# Mutating a nanobody against thioredoxin

The target was thiol reductase thioredoxin: MYWKFIHLELKSMTGIKGVWIRDVMELNEENFDREVIRSKIPVFVFFWASWCTACKRTQEMVKKLDGEYSEKMKIHSLNVDRNFTISERYNIRGVPTFIVFVDGSETKREIGAKSKKQLEEMISEFV

The starting nanobody, numbered sequentially, was: DVQLVESGGGSVQAGGSLRLSCAASGRTSSILEVAWFRQAPGKEREFVVAILWRSGGASYADSVKGRFTISVDNAKDTVYLQMNSLKPEDTAVYYCAAPVSLGSFSPFRRYWGLGTQVTVSS

Predicted structure:
Amino acid sequence: MYWKFIHLELKSMTGIKGVWIRDVMELNEENFDREVIRSKIPVFVFFWASWCTACKRTQEMVKKLDGEYSEKMKIHSLNVDRNFTISERYNIRGVPTFIVFVDGSETKREIGAKSKKQLEEMISEFV
Amino acid sequence: DVQLVESGGGSVQAGGSLRLSCAASGRTSSILEVAWFRQAPGKEREFVVAILWRSGGASYADSVKGRFTISVDNAKDTVYLQMNSLKPEDTAVYYCAAPVSLGSFSPFRRYWGLGTQVTVSS
């Protein structure tokens, strides 16, 4: 994480004026257990790949969701081609894929491009 | 289906160089990306470098950045990994892998080579 999300409501990394909107945290094999498996709140993970054209639009939707839900749910992303062991563990067969984890367990999965409204509906079951 | 065959592994002294190849055959037009992974004894397989099949955009793990260079020759359907300034920590079996498109709306299957051994002596 390159800046402090904990202090983002009305601050920036360069001043006290505004709210920064940042890319969501990228998960990897080193942080997955801490951020997902041992999380005390639900975790929404967006699985993506560099070659996935629909994933570009989806990243923008996920950034907005992160800004809206940050205290009730962790919202993170994971590149399936950089994190093979995790991708195989969860049997990711297409991108984008969205998974909600509760108490470290997969609870819901959606595959394929979704609207922001569809993603909000997916998340609302868990907040 | 796609098949991937690695070659070019071997033994070298620290500071030396090796060039690996990953030759693809089959439905190679459906390849999306080719990546190299490596696995040292007792460790999990880790990402090294990847190149987008069509555009040639590359990304590198921090541990190899500046020492390794990936390239693609689309006329030969082959990816090359030039490894310079090799360290004992680079000792591993190196695998190439490719996600391959299964059709519209981004379904894919990943294919793997059988690996090639790289050994770097101190």

All structures and effects described here were computed, not measured in experiments.

## Candidate 1

With methionine in place of Glu33, glutamate in place of Ala50 and methionine in place of Pro99, predicted binding was reduced. Position 33, in CDR1, lost its salt bridge to the target's Arg82, while Glu50 hydrogen-bonded to target Ser50 but brought negative charge near target Asp81. The binder's Arg110 also lost its salt bridge to Asp81, so poorer charge pairing probably contributed.

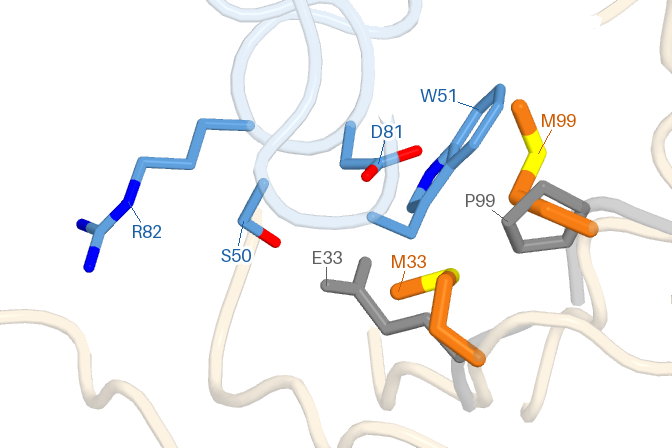
Methionines in place of Glu33 and Pro99 near target Trp51, Asp81 and Arg82, with old side chains gray, new ones orange and target residues blue. The close-ups each come from a single predicted structure, whose polar contacts are dashed; only those that persist from model to model count as bonds in the text.

## Candidate 2

Glutamine in place of Phe105 and glycine in place of Phe108, both in CDR3, were strongly disfavored by the calculation. No reliable pose emerged. Phe105 had only grazed the target, whereas Phe108 had lain against its Trp51, Arg93 and Gly94, making that ring the likelier loss.

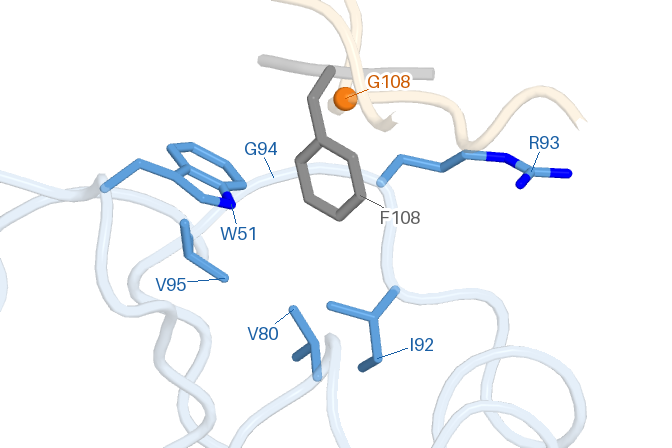
Glycine in place of Phe108, overlaid on the earlier pose, with target Trp51, Arg93 and Gly94.

## Candidate 3

Predicted affinity rose with asparagine in place of Leu32, glutamine in place of Ser59 and glycine in place of Ser106. Each kept its predecessor's role: Asn32 touched target Trp51, Gln59 hydrogen-bonded to target Arg82, and Gly106 paired backbone to backbone with target Val95. These contacts did not explain the gain. This became the current lead.

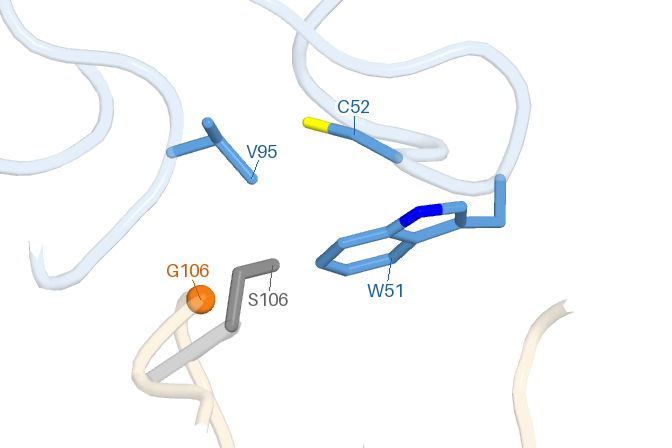
Glycine in place of Ser106 near target Trp51, Cys52 and Val95.

## Candidate 4

Glutamate in place of Ala35, serine in place of Pro99 and glycine in place of Phe105 were expected to reduce affinity sharply. The complex could not be modelled with confidence. Pro99 had rested against the target's Trp51 and Asp81, and removing a rigid proline while adding glycine may have loosened CDR3.

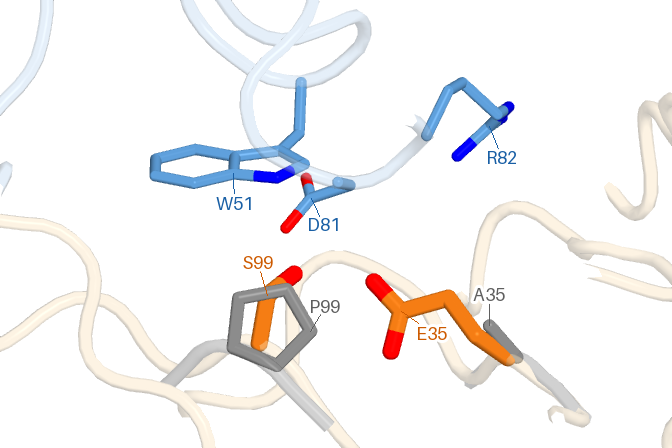
Serine in place of Pro99 and glutamate in place of Ala35, overlaid on the earlier pose, with target Trp51, Asp81 and Arg82.

## Candidate 5

Glutamate in place of Ala35, glycine in place of Phe105 and leucine in place of Pro107 left predicted binding essentially unchanged. Glu35 reached target Asp81 despite their like charges, and positions 105 and 107 still only brushed the target. Glu35 and Gly105 were thus tolerable in this setting, but the lead stood.

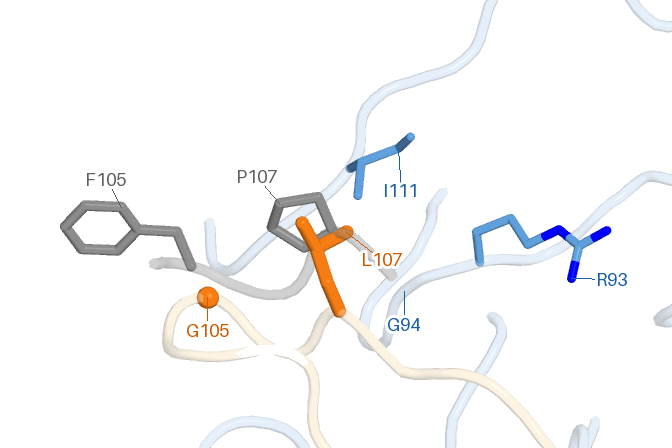
Leucine in place of Pro107 and glycine in place of Phe105, with target Arg93, Gly94 and Ile111.

## Candidate 6

The nanobody with glutamine in place of Leu52 and tyrosine in place of Pro99 was expected to be a much weaker binder. Its placement was uncertain. Both original residues had leaned on target Trp51, whose broad ring may have been poorly served by these replacements.

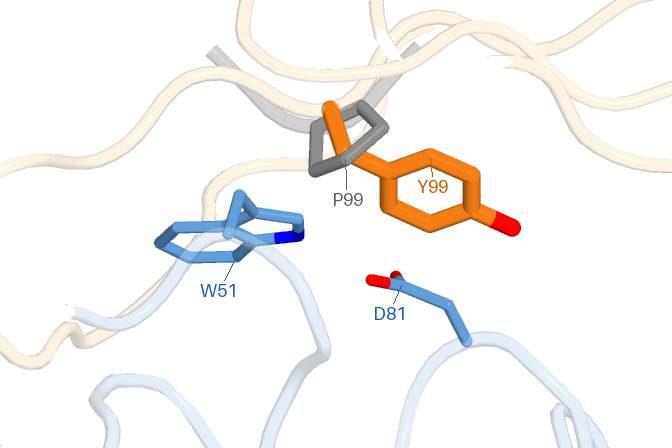
Tyrosine in place of Pro99, overlaid on the earlier pose, with target Trp51 and Asp81.

## Candidate 7

Predicted affinity fell steeply with valine in place of Leu52 and tyrosine in place of Arg110. No dependable pose was found. Arg110 had formed salt bridges with the target's Asp81 and Glu88, which tyrosine could not do, and the shorter valine may have reached target Trp51 less well.

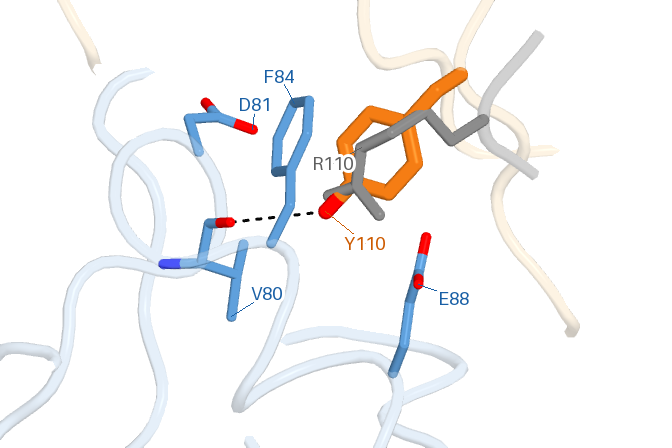
Tyrosine in place of Arg110, with target Val80, Asp81, Phe84 and Glu88.

## Candidate 8

The calculation heavily disfavored proline in place of Gln59, glycine in place of Pro99 and serine in place of Arg110. The binding position was unresolved. Proline could not reproduce Gln59's hydrogen bond to target Arg82, and the smaller residues probably offered little to target Trp51, Asp81 and Phe84.

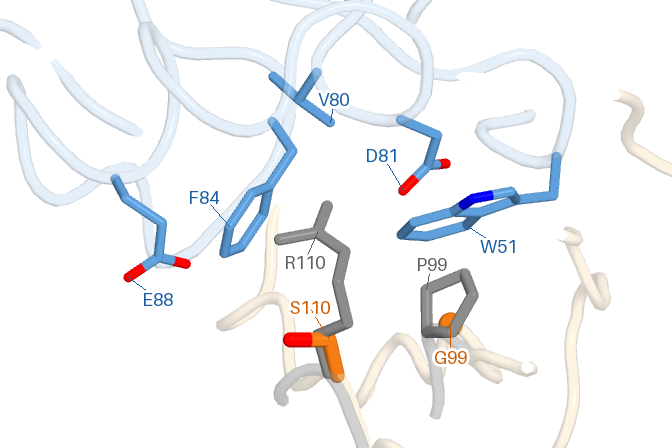
Serine in place of Arg110 and glycine in place of Pro99, overlaid on the earlier pose, with target Trp51, Asp81 and Phe84.

## Candidate 9

With tyrosine in place of Gly106 and phenylalanine in place of Arg110, predicted binding was greatly reduced. The model gave no trustworthy arrangement. A ring at 106 may have crowded the backbone pairing with target Val95, while phenylalanine offered target Asp81 no polar partner.

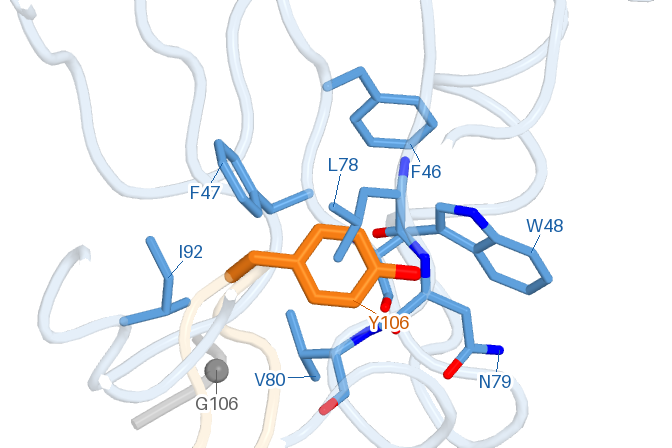
Tyrosine in place of Gly106, overlaid on the earlier pose, with target Trp48, Val80 and Ile92.

## Candidate 10

Glutamate in place of Ala35, serine in place of Pro99 and leucine in place of Pro107 were expected to enhance affinity. Ser99 hydrogen-bonded to the target's Trp51 and Asp81, which proline could not do. Glu35 sat near Asp81's like charge, and Leu107 made only light contact. Ser99 was a plausible contributor, but it had also appeared with Glu35 in candidate 4, so the surrounding loop apparently mattered. All three mutations were carried forward.

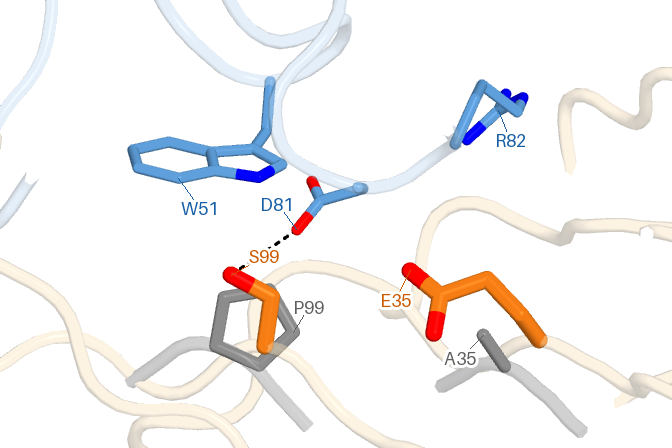
Serine in place of Pro99 and glutamate in place of Ala35, with target Trp51, Asp81 and Arg82.

## Candidate 11

With leucine in place of Phe105 and tyrosine in place of Leu107, predicted binding improved. Position 105 remained marginal, but Tyr107 settled against the target's Arg93, Gly94 and Ile111, where leucine had merely skimmed the first two. The broader ring probably covered this surface better. This became the current lead.

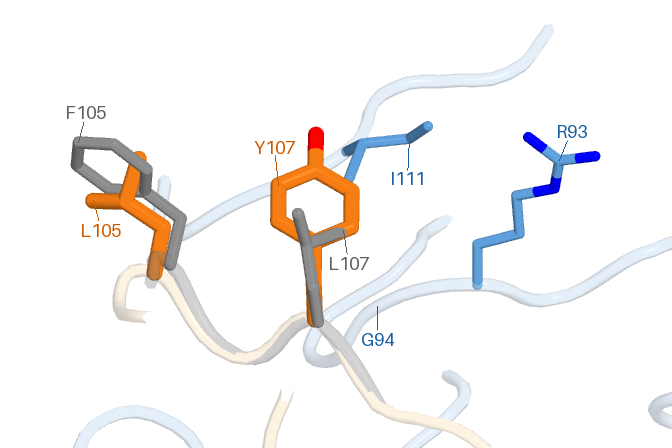
Tyrosine in place of Leu107 and leucine in place of Phe105, with target Arg93, Gly94 and Ile111.

## Candidate 12

Glycine in place of Ser99 and phenylalanine in place of Tyr107 made predicted affinity fall sharply. Gly99 lost the hydrogen bond to target Asp81. The binder shifted, Phe107 moving from target Arg93 toward Val95 and Gly112, and the binder's Asn32 left target Trp51. Either missing hydroxyl could have mattered.

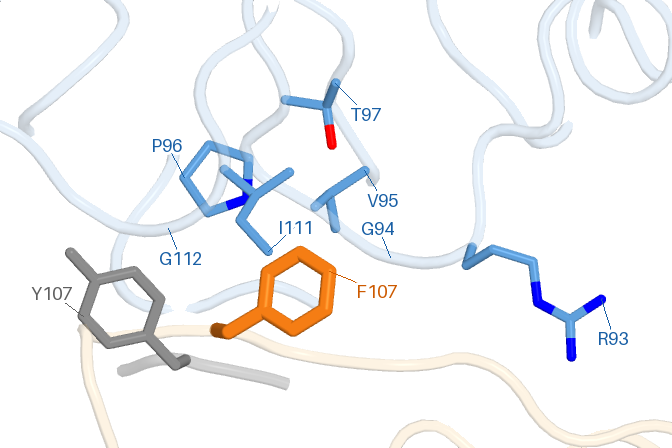
Phenylalanine in place of Tyr107, with the old binder overlaid on the new pose, near target Arg93, Val95 and Ile111.

## Candidate 13

Valine in place of Gly106, histidine in place of Tyr107 and tryptophan in place of Phe108 gave what was expected to be a far weaker binder. The backbone hydrogen bonds to target Val95 and Arg93 disappeared, as did Glu33's salt bridge to target Arg82, and His107 touched only Arg93. Trp108 kept broad contact, but the added bulk may have prevented close backbone pairing.

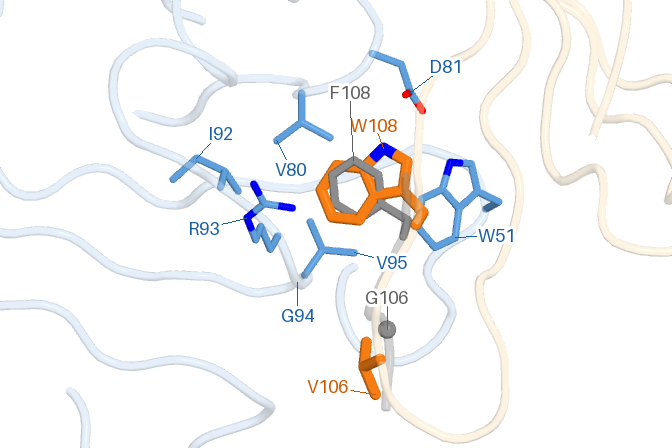
Tryptophan in place of Phe108 and valine in place of Gly106, with target Trp51, Arg93 and Val95.

## Candidate 14

Predicted binding was much reduced by threonine in place of Asn32, isoleucine in place of Ser99 and valine in place of Gly106. The binder adopted a different pose, with Val106 bonding to the backbone of target Ala113 instead of Val95. Thr32 lost target Trp51, and nonpolar Ile99 gave up the hydrogen bond to target Asp81.

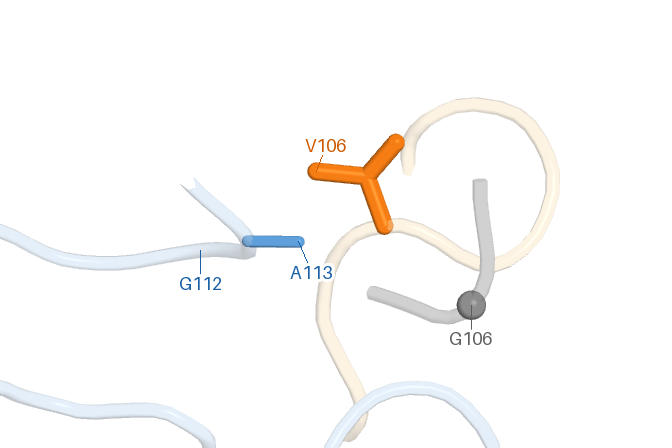
Valine in place of Gly106, with the old binder overlaid on the new pose, near target Gly112 and Ala113.

## Candidate 15

Tryptophan in place of Gln59, methionine in place of Gly106 and histidine in place of Phe108 were strongly disfavored by the calculation. Trp59 lost the hydrogen bond to target Arg82. CDR3 slid along the target, Met106 pairing with its Ala113 and His108 with its Val95, and these new backbone bonds apparently did not compensate.

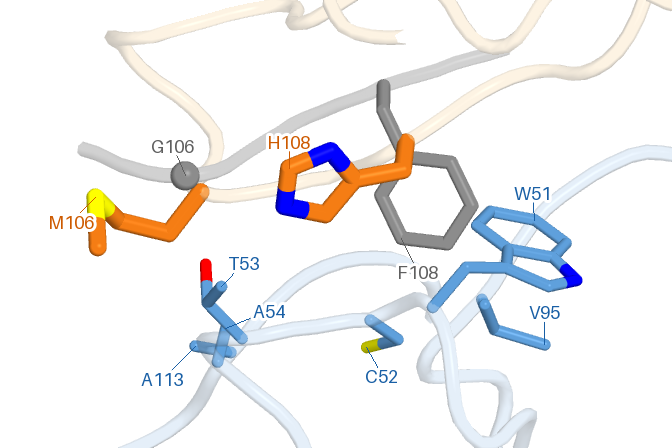
Histidine in place of Phe108 and methionine in place of Gly106, with the old binder overlaid on the new pose, near target Trp51, Val95 and Ala113.

## Candidate 16

Predicted affinity fell with leucine in place of Asn32, glycine in place of Leu105 and arginine in place of Tyr107. Contacts at 32 and 105 were much as before, but Arg107 lost target Ile111 and only grazed target Arg93 and Gly94. Losing the ring's coverage was the likeliest cause.

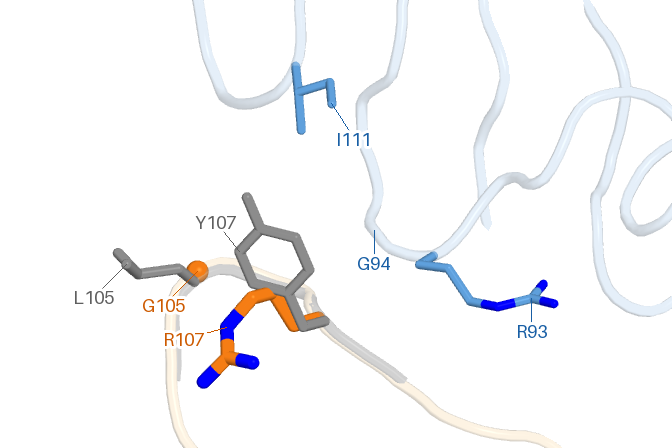
Arginine in place of Tyr107 and glycine in place of Leu105, with target Arg93, Gly94 and Ile111.

## Candidate 17

With valine in place of Asn32, tyrosine in place of Ser99 and glutamine in place of Phe108, the nanobody was expected to be a weaker binder. Tyr99 still hydrogen-bonded to target Asp81, but contact with target Trp51 dwindled at all three positions. The pose shifted and Glu33 lost its salt bridge to target Arg82, perhaps because polar Gln108 could not fill the ring's site.

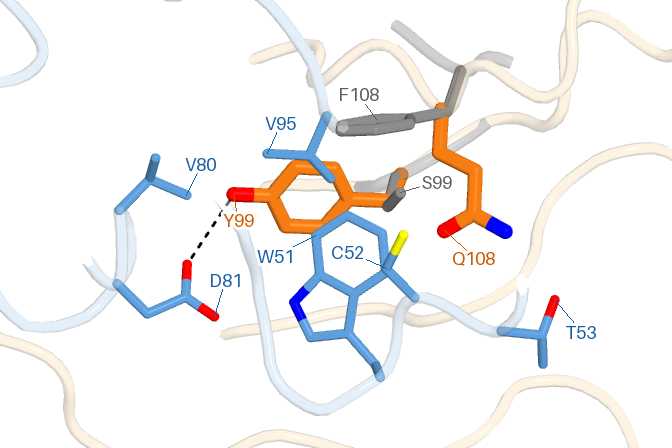
Glutamine in place of Phe108 and tyrosine in place of Ser99, with the old binder overlaid on the new pose, near target Trp51, Asp81 and Val95.

## Candidate 18

Leucine in place of Asn32 and histidine in place of Arg110 left predicted binding about the same. Leu32 kept contact with target Trp51. His110 replaced the salt bridge to target Asp81 with a hydrogen bond and still lay against target Phe84, suggesting that the salt bridge itself was dispensable. The lead was retained.

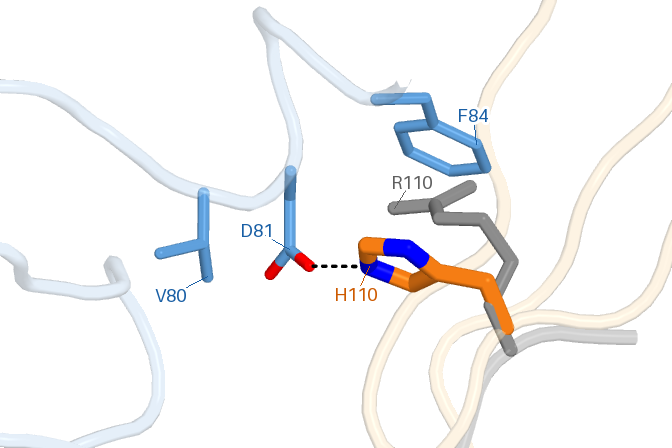
Histidine in place of Arg110, with target Val80, Asp81 and Phe84.

## What the predictions favored

Candidate 11 was the best design, with a confidently modelled interface and much better predicted binding than the start. It carried Asn32, Glu35, Gln59, Ser99, Leu105, Gly106 and Tyr107.

Its sequence was: DVQLVESGGGSVQAGGSLRLSCAASGRTSSINEVEWFRQAPGKEREFVVAILWRSGGAQYADSVKGRFTISVDNAKDTVYLQMNSLKPEDTAVYYCAASVSLGSLGYFRRYWGLGTQVTVSS

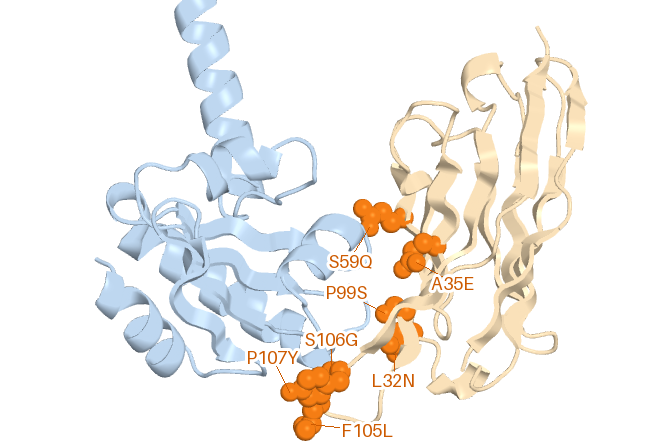
The final complex, with the target pale blue, the binder pale orange and mutated side chains as orange spheres.

Because mutations came in groups, individual preferences remained inferences. In CDR3, the predictions favored a small residue at 106, tyrosine at 107 and phenylalanine at 108, covering the target's Arg93–Val95 loop and Ile111 while preserving backbone pairing. The target's Trp51 was surrounded by binder positions 32, 33, 52, 99 and 108, with leucine retained at 52 and either asparagine or leucine accepted at 32.

Target Asp81 was best served by hydrogen-bond donors: serine at 99 and arginine or histidine at 110. Target Arg82 paired with the binder's acidic Glu33 and polar Gln59, while framework Phe37, Arg45 and Trp112 covered target Phe84.

The predictions disfavored candidates that added bulk at 106, replaced Phe108, removed the partners of target Arg82 or Asp81, or shifted CDR3 along the target, even when new contacts formed.